A tryptophan sits in a loop near the end of the LCCL domain of human vitrin, part of a surface that also offers leucines, a proline, several tyrosines and a lysine. That surface is our target, and the binder is an antibody Fv with two chains, VH and VL.

Target sequence: TVPQINCDVKAGKIIDPEFIVKCPAGCQDPKYHVYGTDVYASYSSVCGAAVHSGVLDNSGGKILVRKVAGQSGYKGSYSNGVQSLSLPRWRESF

Starting design: VH: QVQLVQSGAEVKKPGASVKVSCKAFGYTFTIYGIHWVRQAPGQGLEWVGWILPDIGLTNYAQKFQGRVTMTRDTSISTAYMELSRLRSDDTAVYYCAREFTYKEGKTIWGQGTMVTVSS VL: DIQMTQSPSSVSASVGDRVTIACRASESISNDLNWYQQRPGKAPQLLIYAASKLGSGVPSRFSGSGSGTDFTLTINSLQPEDFATYYCQQTNSWPRTFGGGTKLEIK

Predicted starting complex, target first:
């Protein structure tokens, strides 16, 4: 079965380089930190980033995540009701 | 309601260090990054660096690397910038600034802290 | 580091005039450019973000345009309170960098 996670779970806390999880409703809240646009630092909420990117809406759902290499910078933006933040270098993205 | 309040003016001799504080009010301190920007008398704005209060992650302009340290104390919602081995061309007003948010539609700046370095 | 070049360094104009200030980046910064106004003795205040979007409470006589490397700030119908220095800042890359500033003096 697909594991359900909370809105505050960060991609960096999940060891698998590729995973499927179920996100609950309500993950657009700014307390669930998101860093980047389209490509996110792994210090970001999985489910918050899903809403920011438009893959999910605020009602939640299943999402496939693939981790990728870190970037030297991440640009914050406002998308789909979520304000993501800027971050300089981070070691891992998704 | 949202504001940043900085420590008072400092006078220092060359070779000393200075630590400027920046206390946040009216928002959750850990969410947003804090930039430090300085302005020498009659001169333009110069970016010094940035800190993410949540985890203490920093990024410094190359010019200050090795001389600047940015820290924070989340229990009192305060960011700090320490500059060491001061020289006369470090004389400036030092500002802290919180990054832009769509809620406020603006950046938030402290009032500035004058640091004077003279022999 | 991305260098930001502002021109002119100063401009003198009358109330009611239209003033244009230029900012050029040493490499493409997309639309990741802010404009700030700084009145004497005060901290800077945001005017424009994302090259063209007005900050909160900023009068509509201010406008920004441009993308890539060339950007402009325009003040239509200059008012006495617009006496200030204006700075551009790129937010595309780390470190952040400012232009040298443009001092606007009202005749």
């Amino acid at each position: 079965t697909v594991p359900q996670i909370n809105c505050d779970v960060k991609a960096g806390k999940i060891i698998d380089p590729e995973f499927i999880v179920k996100c609950p409703a309500g993950c657009q809240d700014p307390k669930y930190h998101v860093y980047g646009t389209d490509v996110y630092a792994s210090y970001s909420s999985v489910c918050g980033a899903a809403v920011h990117s438009g893959v999910l809406d605020n009602s939640g759902g299943k999402i496939l995540v693939r981790k990728v290499a870190g970037q030297s910078g991440y640009k914050g933006s406002y998308s789909n009701g979520v304000q993501s933040l800027s971050l300089p270098r981070w070691r891992e993205s998704f | 309601q949202v504001q940043l309040v900085q420590s008072g003016a400092e006078v220092k001799k060359p070779g000393a260090s200075v630590k400027v504080s920046c206390k946040a009010f009216g928002y959750t301190f850990t969410i947003y990054g804090i930039h430090w920007v300085r302005q020498a008398p009659g001169q333009g704005l110069e970016w010094v660096g940035w800190i993410l209060p949540d985890i203490g992650l920093t990024n410094y302009a190359q010019k200050f690397q090795g001389r600047v340290t940015m820290t924070r104390d989340t229990s009192i919602s305060t960011a700090y910038m320490e500059l060491s081995r001061l020289r006369s061309d470090d004389t400036a007003v030092y500002y802290c600034a919180r990054e832009f948010t769509y809620k406020e539609g603006k950046t938030i700046w402290g009032q500035g802290t004058m640091v004077t370095v003279s022999s | 580091d991305i260098q930001m070049t502002q021109s002119p360094s100063s401009v003198s104009a009358s109330v009611g005039d239209r003033v244009t200030i230029a900012c050029r980046a040493s490499e493409s910064i997309s639309n990741d450019l802010n404009w700030y106004q700084q009145r004497p003795g005060k901290a800077p205040q945001l005017l424009i973000y994302a090259a063209s979007k007005l900050g909160s409470g900023v009068p509509s006589r201010f406008s920004g345009s441009g993308s890539g490397t060339d950007f402009t700030l325009t003040i239509n119908s200059l008012q006495p309170e617009d006496f200030a220095t204006y700075y551009c800042q790129q937010t595309n890359s780390w470190p952040r960098t400012f232009g040298g500033g443009t001092k606007l003096e009202i005749k």

All structures here are models, and every effect on binding is a computed estimate that no experiment has tested. Numbering runs sequentially along each chain, not by an antibody scheme. Binder residues carry a VH or VL label, and unlabelled residues belong to vitrin. Each mutant is built from, and compared with, the best design so far: the incumbent.

How does L to Q at position 52 of VH affect affinity?

Result: There is no discernible predicted effect, so the starting design stays. In CDR-H2, leucine rests against vitrin's Y35. Glutamine keeps that contact and adds a hydrogen bond, but contacts elsewhere, including one with Y78, slip away. The gains and losses may simply cancel.

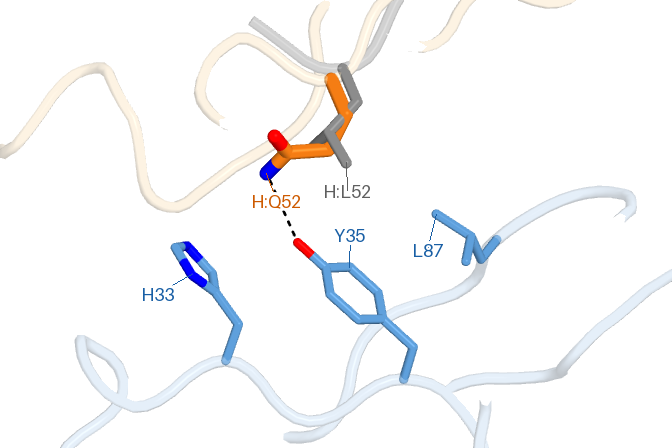
L to Q at VH position 52 near H33, Y35 and L87, with the old side chain gray, the new one orange and target residues blue. Each close-up shows one of several predicted models, with close polar atoms joined by dashes; the text goes by what most predictions agree on, which may be fewer bonds.

What are L to D at position 57 and F to L at position 100 of VH, plus G to A at position 55 of VL, likely to do to binding?

Result: They are predicted to diminish it greatly. VH L57 normally lies against L87, P88 and W90, VH F100 makes a backbone hydrogen bond to Q83, and VL G55 has no stable contact. The mutant cannot be placed reliably on vitrin. A charge on that greasy patch is a plausible culprit, though this mutant cannot separate the three mutations.

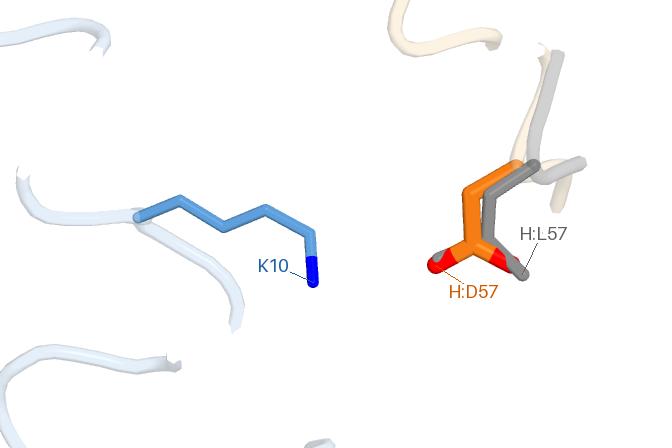
L to D at VH position 57, with the old binder overlaid on the new pose and vitrin's K10 drawn.

Is N to K at position 92 of VL a favourable change?

Result: It is neutral in the model, and is not kept. This CDR-L3 asparagine hydrogen-bonds to K75, whereas lysine finds no lasting partner. The bond appears dispensable, or is offset by new contacts such as those from VH E99 to L85 and S86.

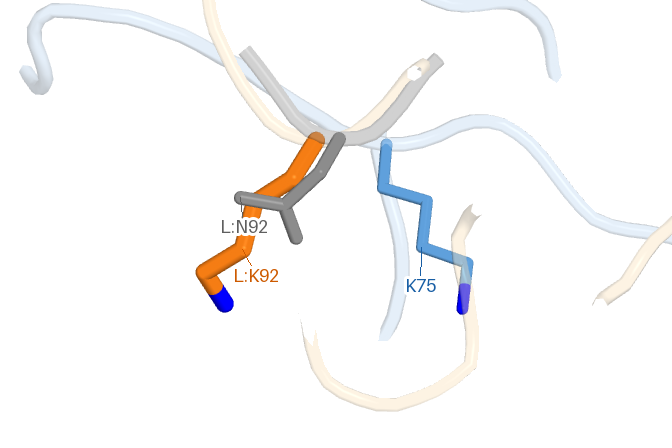
N to K at VL position 92, with vitrin's K75.

What effect does Y to K at position 102 of VH have on affinity?

Result: Computed affinity is about the same, and the incumbent stands. The CDR-H3 tyrosine touches Y78 and Q83 and bonds to Q83 through its backbone. Lysine retains the Y78 contact and the backbone bond, suggesting that an aromatic ring is optional here.

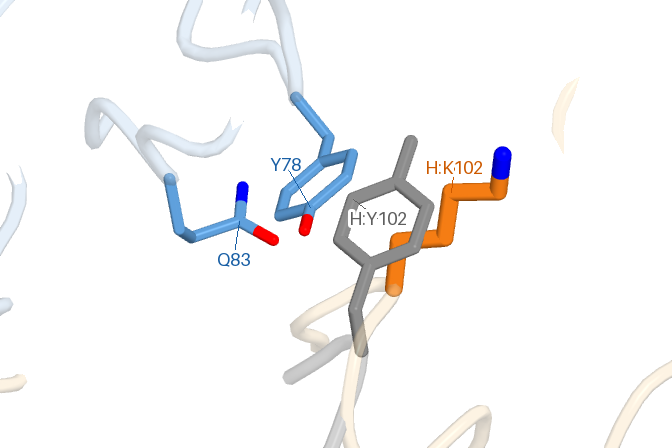
Y to K at VH position 102, beside vitrin's Y78 and Q83.

What should we expect from Y to E at position 102 of VH, with G to A at position 55 and T to D at position 91 of VL?

Result: Predicted binding is enhanced, and all three mutations enter the new incumbent. Where VL T91 has no regular partner, aspartate forms a salt bridge with K75, which loses its hydrogen bond to VL N92. VH E102 preserves the Y78 contact and the backbone bond to Q83, VL A55 stays off the target, and VH E99 picks up L85 and S86. A second acid at K75, alongside VL D32, is an attractive explanation, but it is not tested alone.

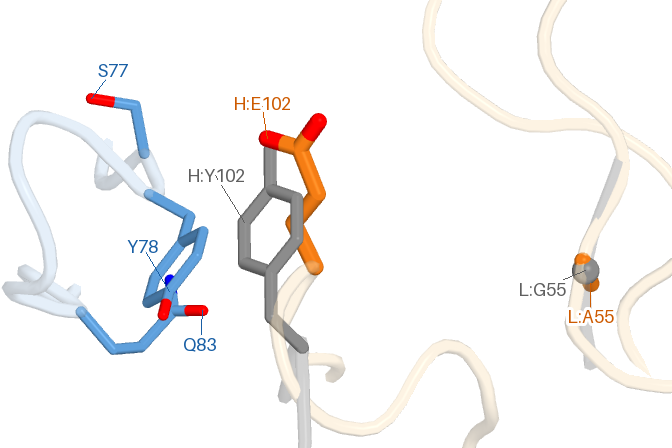
Y to E at VH position 102 and G to A at VL position 55, with the old binder overlaid on the new pose and vitrin's S77, Y78 and Q83 drawn.

Would G to P at position 105 of VH favour binding?

Result: No, it is predicted to be unfavourable. Neither residue holds a contact with vitrin, yet VH E99 lets go of L85 and S86, and VH W50 of L87. Proline restricts the backbone far more than glycine, so it may push CDR-H3 into a less suitable shape.

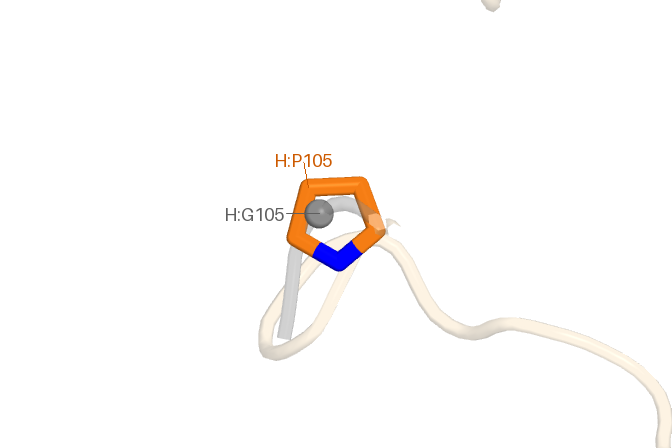
G to P at VH position 105, with no target residue near enough to draw.

Does L to F at position 57 of VH alter affinity?

Result: Not discernibly in the model, so leucine stays. Leucine touches L87 and W90 in the incumbent, while phenylalanine touches P88 and W90. The patch seems to accept either hydrophobic shape without rewarding extra bulk.

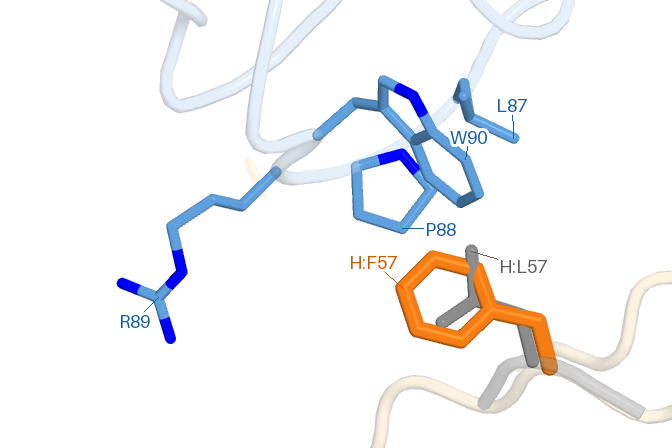
L to F at VH position 57, beside vitrin's L87, P88, R89 and W90.

What are T to I at position 101 and E to Y at position 102 of VH, plus D to T at position 91 of VL, likely to do?

Result: They are expected to diminish binding. The restored VL threonine gives up the K75 salt bridge, and VH I101 only grazes Q83, where threonine sits snugly. The restored VH tyrosine spreads across S77, Y78 and Q83, apparently without making up the difference. This fits a useful salt bridge, although the other mutations could share the blame.

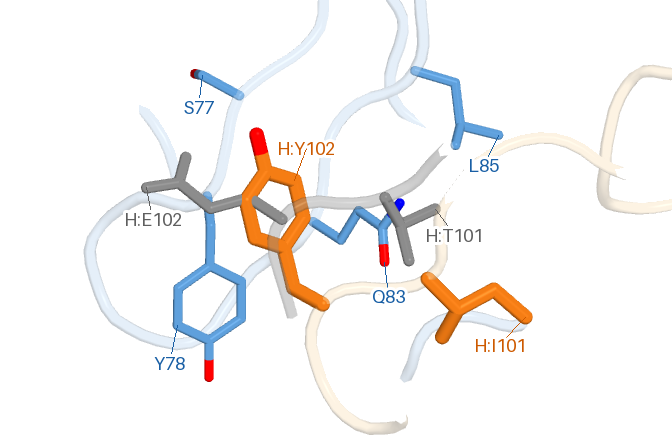
E to Y at VH position 102 and T to I at VH position 101, with vitrin's S77, Y78, Q83 and L85.

Is I to N at position 31 of VH helpful?

Result: It is predicted to be neither helpful nor harmful, and is left behind. This CDR-H1 isoleucine leans on H33, and asparagine hydrogen-bonds to it instead. A polar group must shed water to make such a bond, which may explain the even trade.

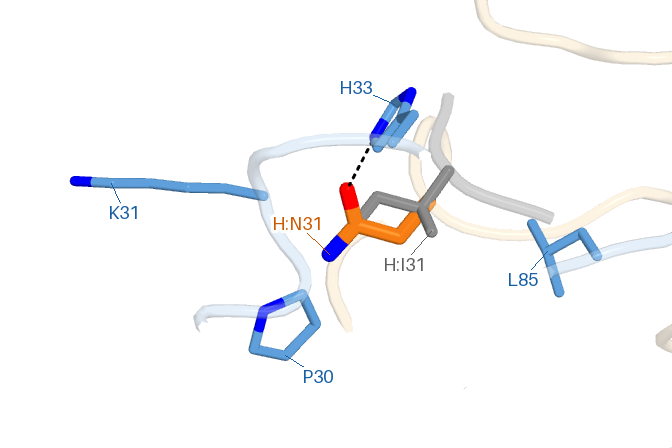
I to N at VH position 31, among vitrin's P30, K31, H33 and L85.

How does affinity respond to I to H at position 31 of VH?

Result: The prediction hardly moves, and isoleucine remains. Histidine both touches H33 and hydrogen-bonds to it, but CDR-H2 loses contacts with Y43, L87 and W90. A richer local contact need not improve the whole interface.

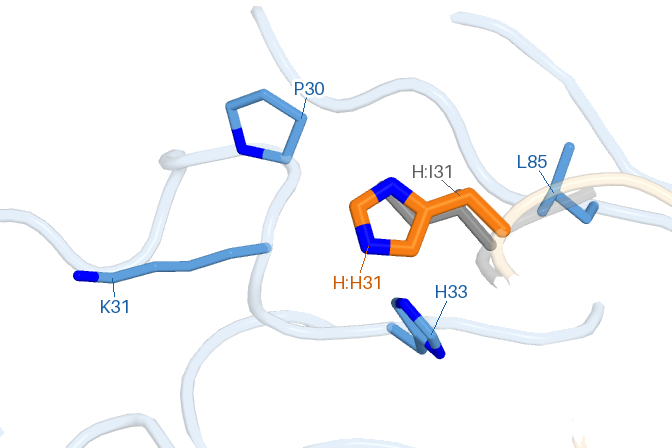
I to H at VH position 31, among vitrin's P30, K31, H33 and L85.

What is F to L at position 100 of VH likely to do alone?

Result: It slightly enhances predicted binding and joins the incumbent. Neither side chain has a steady hold on vitrin. Nearby, VH E102 shifts its packing from Y78 to S77, while VL D91 replaces VL D32 in lying against K75. These small rearrangements do not clearly explain the gain.

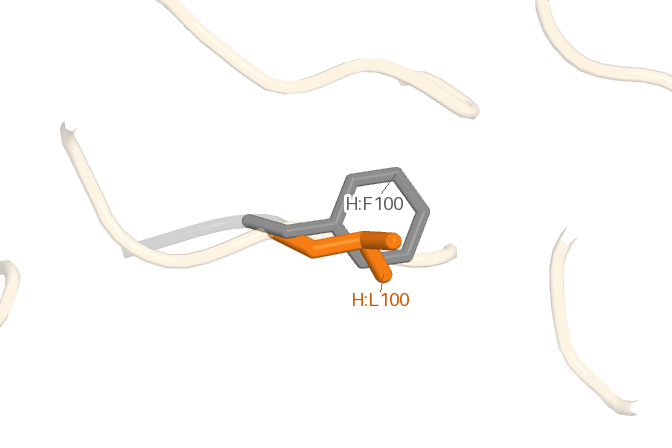
F to L at VH position 100, with no target residue near enough to draw.

Are I to R at position 55 and T to S at position 101 of VH, with W to V at position 94 of VL, favourable together?

Result: No, the prediction is strongly unfavourable. In the incumbent, VH I55 nestles against Y43 and W90, VH T101 meets Q83, and VL W94 covers S86, L87 and P88 while hydrogen-bonding to the L87 backbone. The mutant has no trustworthy bound arrangement. Adding a charge and removing a broad ring could both disrupt this largely hydrophobic surface, but their shares are unknown.

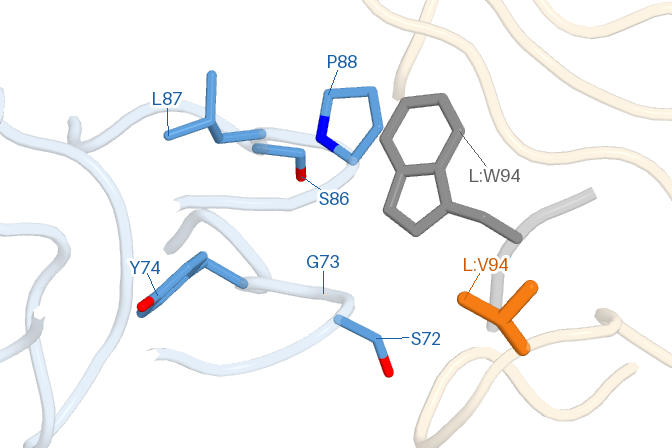
W to V at VL position 94, with vitrin's S72, G73, Y74, S86, L87 and P88.

What happens to affinity with D to P at position 54, E to Q at position 102 and T to V at position 107, all in VH?

Result: Modelled affinity decreases. Proline still touches H33 but cannot supply aspartate's hydrogen bond to Y43. Glutamine keeps the bonds to Y78 and Q83 while losing the S77 contact, and VH position 107 remains off the interface. The missing Y43 bond is one reasonable suspect among several.

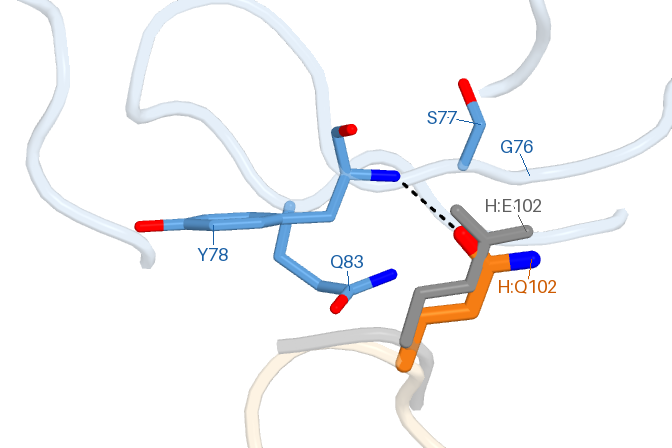
E to Q at VH position 102, beside vitrin's G76, S77, Y78 and Q83.

What should L to V at position 52 and D to M at position 54 of VH, plus W to L at position 94 of VL, do to binding?

Result: They are predicted to diminish it sharply. VH position 52 leaves Y35 for L87 and P88, and VH L57 loses both of those residues, suggesting a shifted pose. Methionine keeps H33 but lacks the Y43 bond, and VL L94 retains only P88 of the tryptophan's partners. Both mutants lacking VL W94 fare very poorly, though neither isolates it.

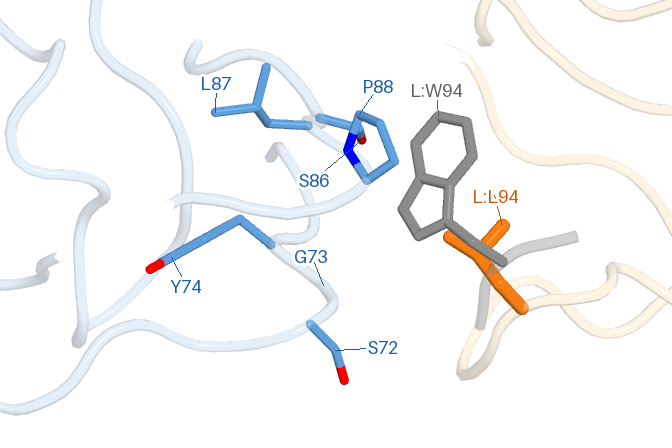
W to L at VL position 94, with vitrin's S72, G73, Y74, S86, L87 and P88.

Is L to D at position 57 of VH favourable by itself?

Result: No, the model finds it unfavourable. Leucine spans L87, P88 and W90, whereas aspartate merely brushes W90. Since phenylalanine is tolerated, the position appears to need a hydrophobic side chain. The loss is smaller than in the earlier triple mutant containing this mutation, so it may explain only part of that result.

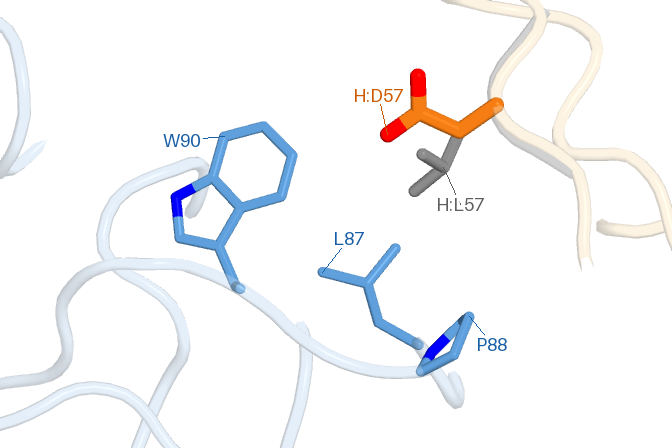
L to D at VH position 57, beside vitrin's L87, P88 and W90.

How do I to L at position 31 and E to H at position 99 of VH, with D to W at position 91 of VL, affect affinity?

Result: Predicted affinity falls steeply. VH I31 makes only glancing contacts in the incumbent, but VH E99 touches L85 and bonds to the S86 backbone, and VL D91 pairs with K75. No dependable pose emerges for the mutant. Replacing two engaged acids with rings is a likelier cause than the conservative leucine swap, though that is an inference.

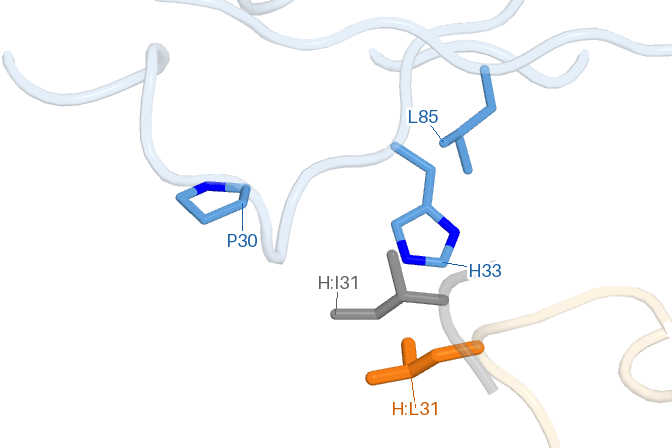
I to L at VH position 31, with vitrin's P30, H33 and L85.

What is T to L at position 101 of VH likely to do to binding?

Result: It is expected to enhance it slightly, and the mutant becomes the incumbent. Both residues lie against Q83, and VH I31 settles onto H33. Leucine may fit Q83 a little better. Greasiness alone seems insufficient, since isoleucine hardly reaches Q83 in an earlier triple mutant.

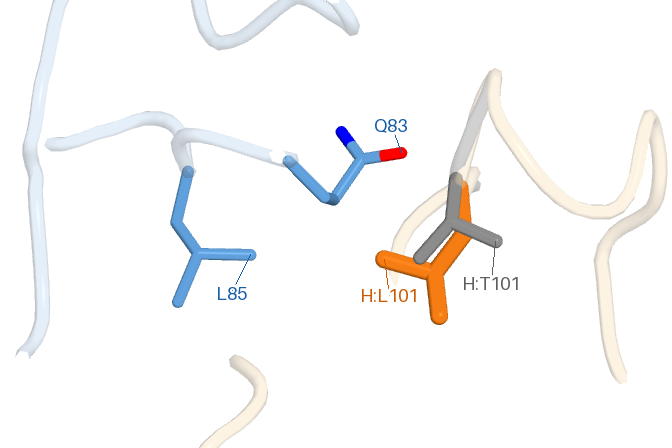
T to L at VH position 101, beside vitrin's Q83 and L85.

That incumbent is the best design overall, with a confidently modelled interface and far better predicted binding than the start. In VH it carries F to L at position 100, T to L at position 101 and Y to E at position 102. In VL it carries G to A at position 55 and T to D at position 91.

Final design: VH: QVQLVQSGAEVKKPGASVKVSCKAFGYTFTIYGIHWVRQAPGQGLEWVGWILPDIGLTNYAQKFQGRVTMTRDTSISTAYMELSRLRSDDTAVYYCARELLEKEGKTIWGQGTMVTVSS VL: DIQMTQSPSSVSASVGDRVTIACRASESISNDLNWYQQRPGKAPQLLIYAASKLASGVPSRFSGSGSGTDFTLTINSLQPEDFATYYCQQDNSWPRTFGGGTKLEIK

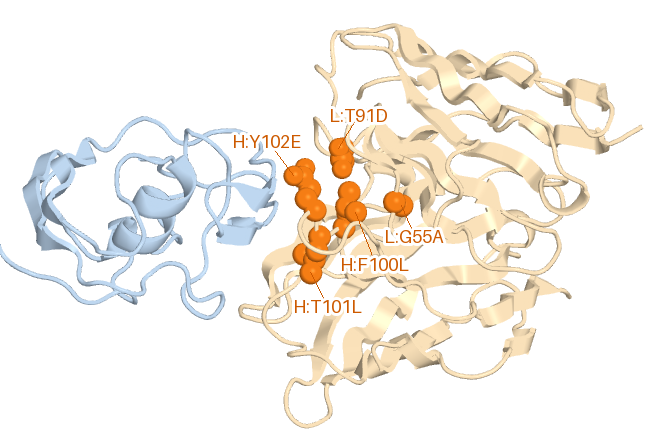
The final complex, with vitrin pale blue, the binder pale orange and side chains that differ from the start as orange spheres.

So what does vitrin want from a binder? The predictions favour hydrophobic cover for the loop bearing L87, P88 and W90, supplied by VH W50, VH I55, leucine or phenylalanine at VH position 57, and VL W94. Around that core they favour well-placed acids: VL D32 and VL D91 for K75, VH D54 for Y43, and VH E99 for the S86 backbone.

Along the strands bearing Y78 and Q83, the backbone bond from VH position 102 persists with every side chain tried, and leucines at VH positions 100 and 101 bring small predicted gains. New hydrogen bonds from VH positions 31 and 52 bring no clear benefit. The models argue against aspartate at VH position 57 and proline at VH position 105 and, on the less direct evidence of combined mutations, against shrinking VL W94, charging VH position 55 or giving up the acids that face K75, Y43 and S86.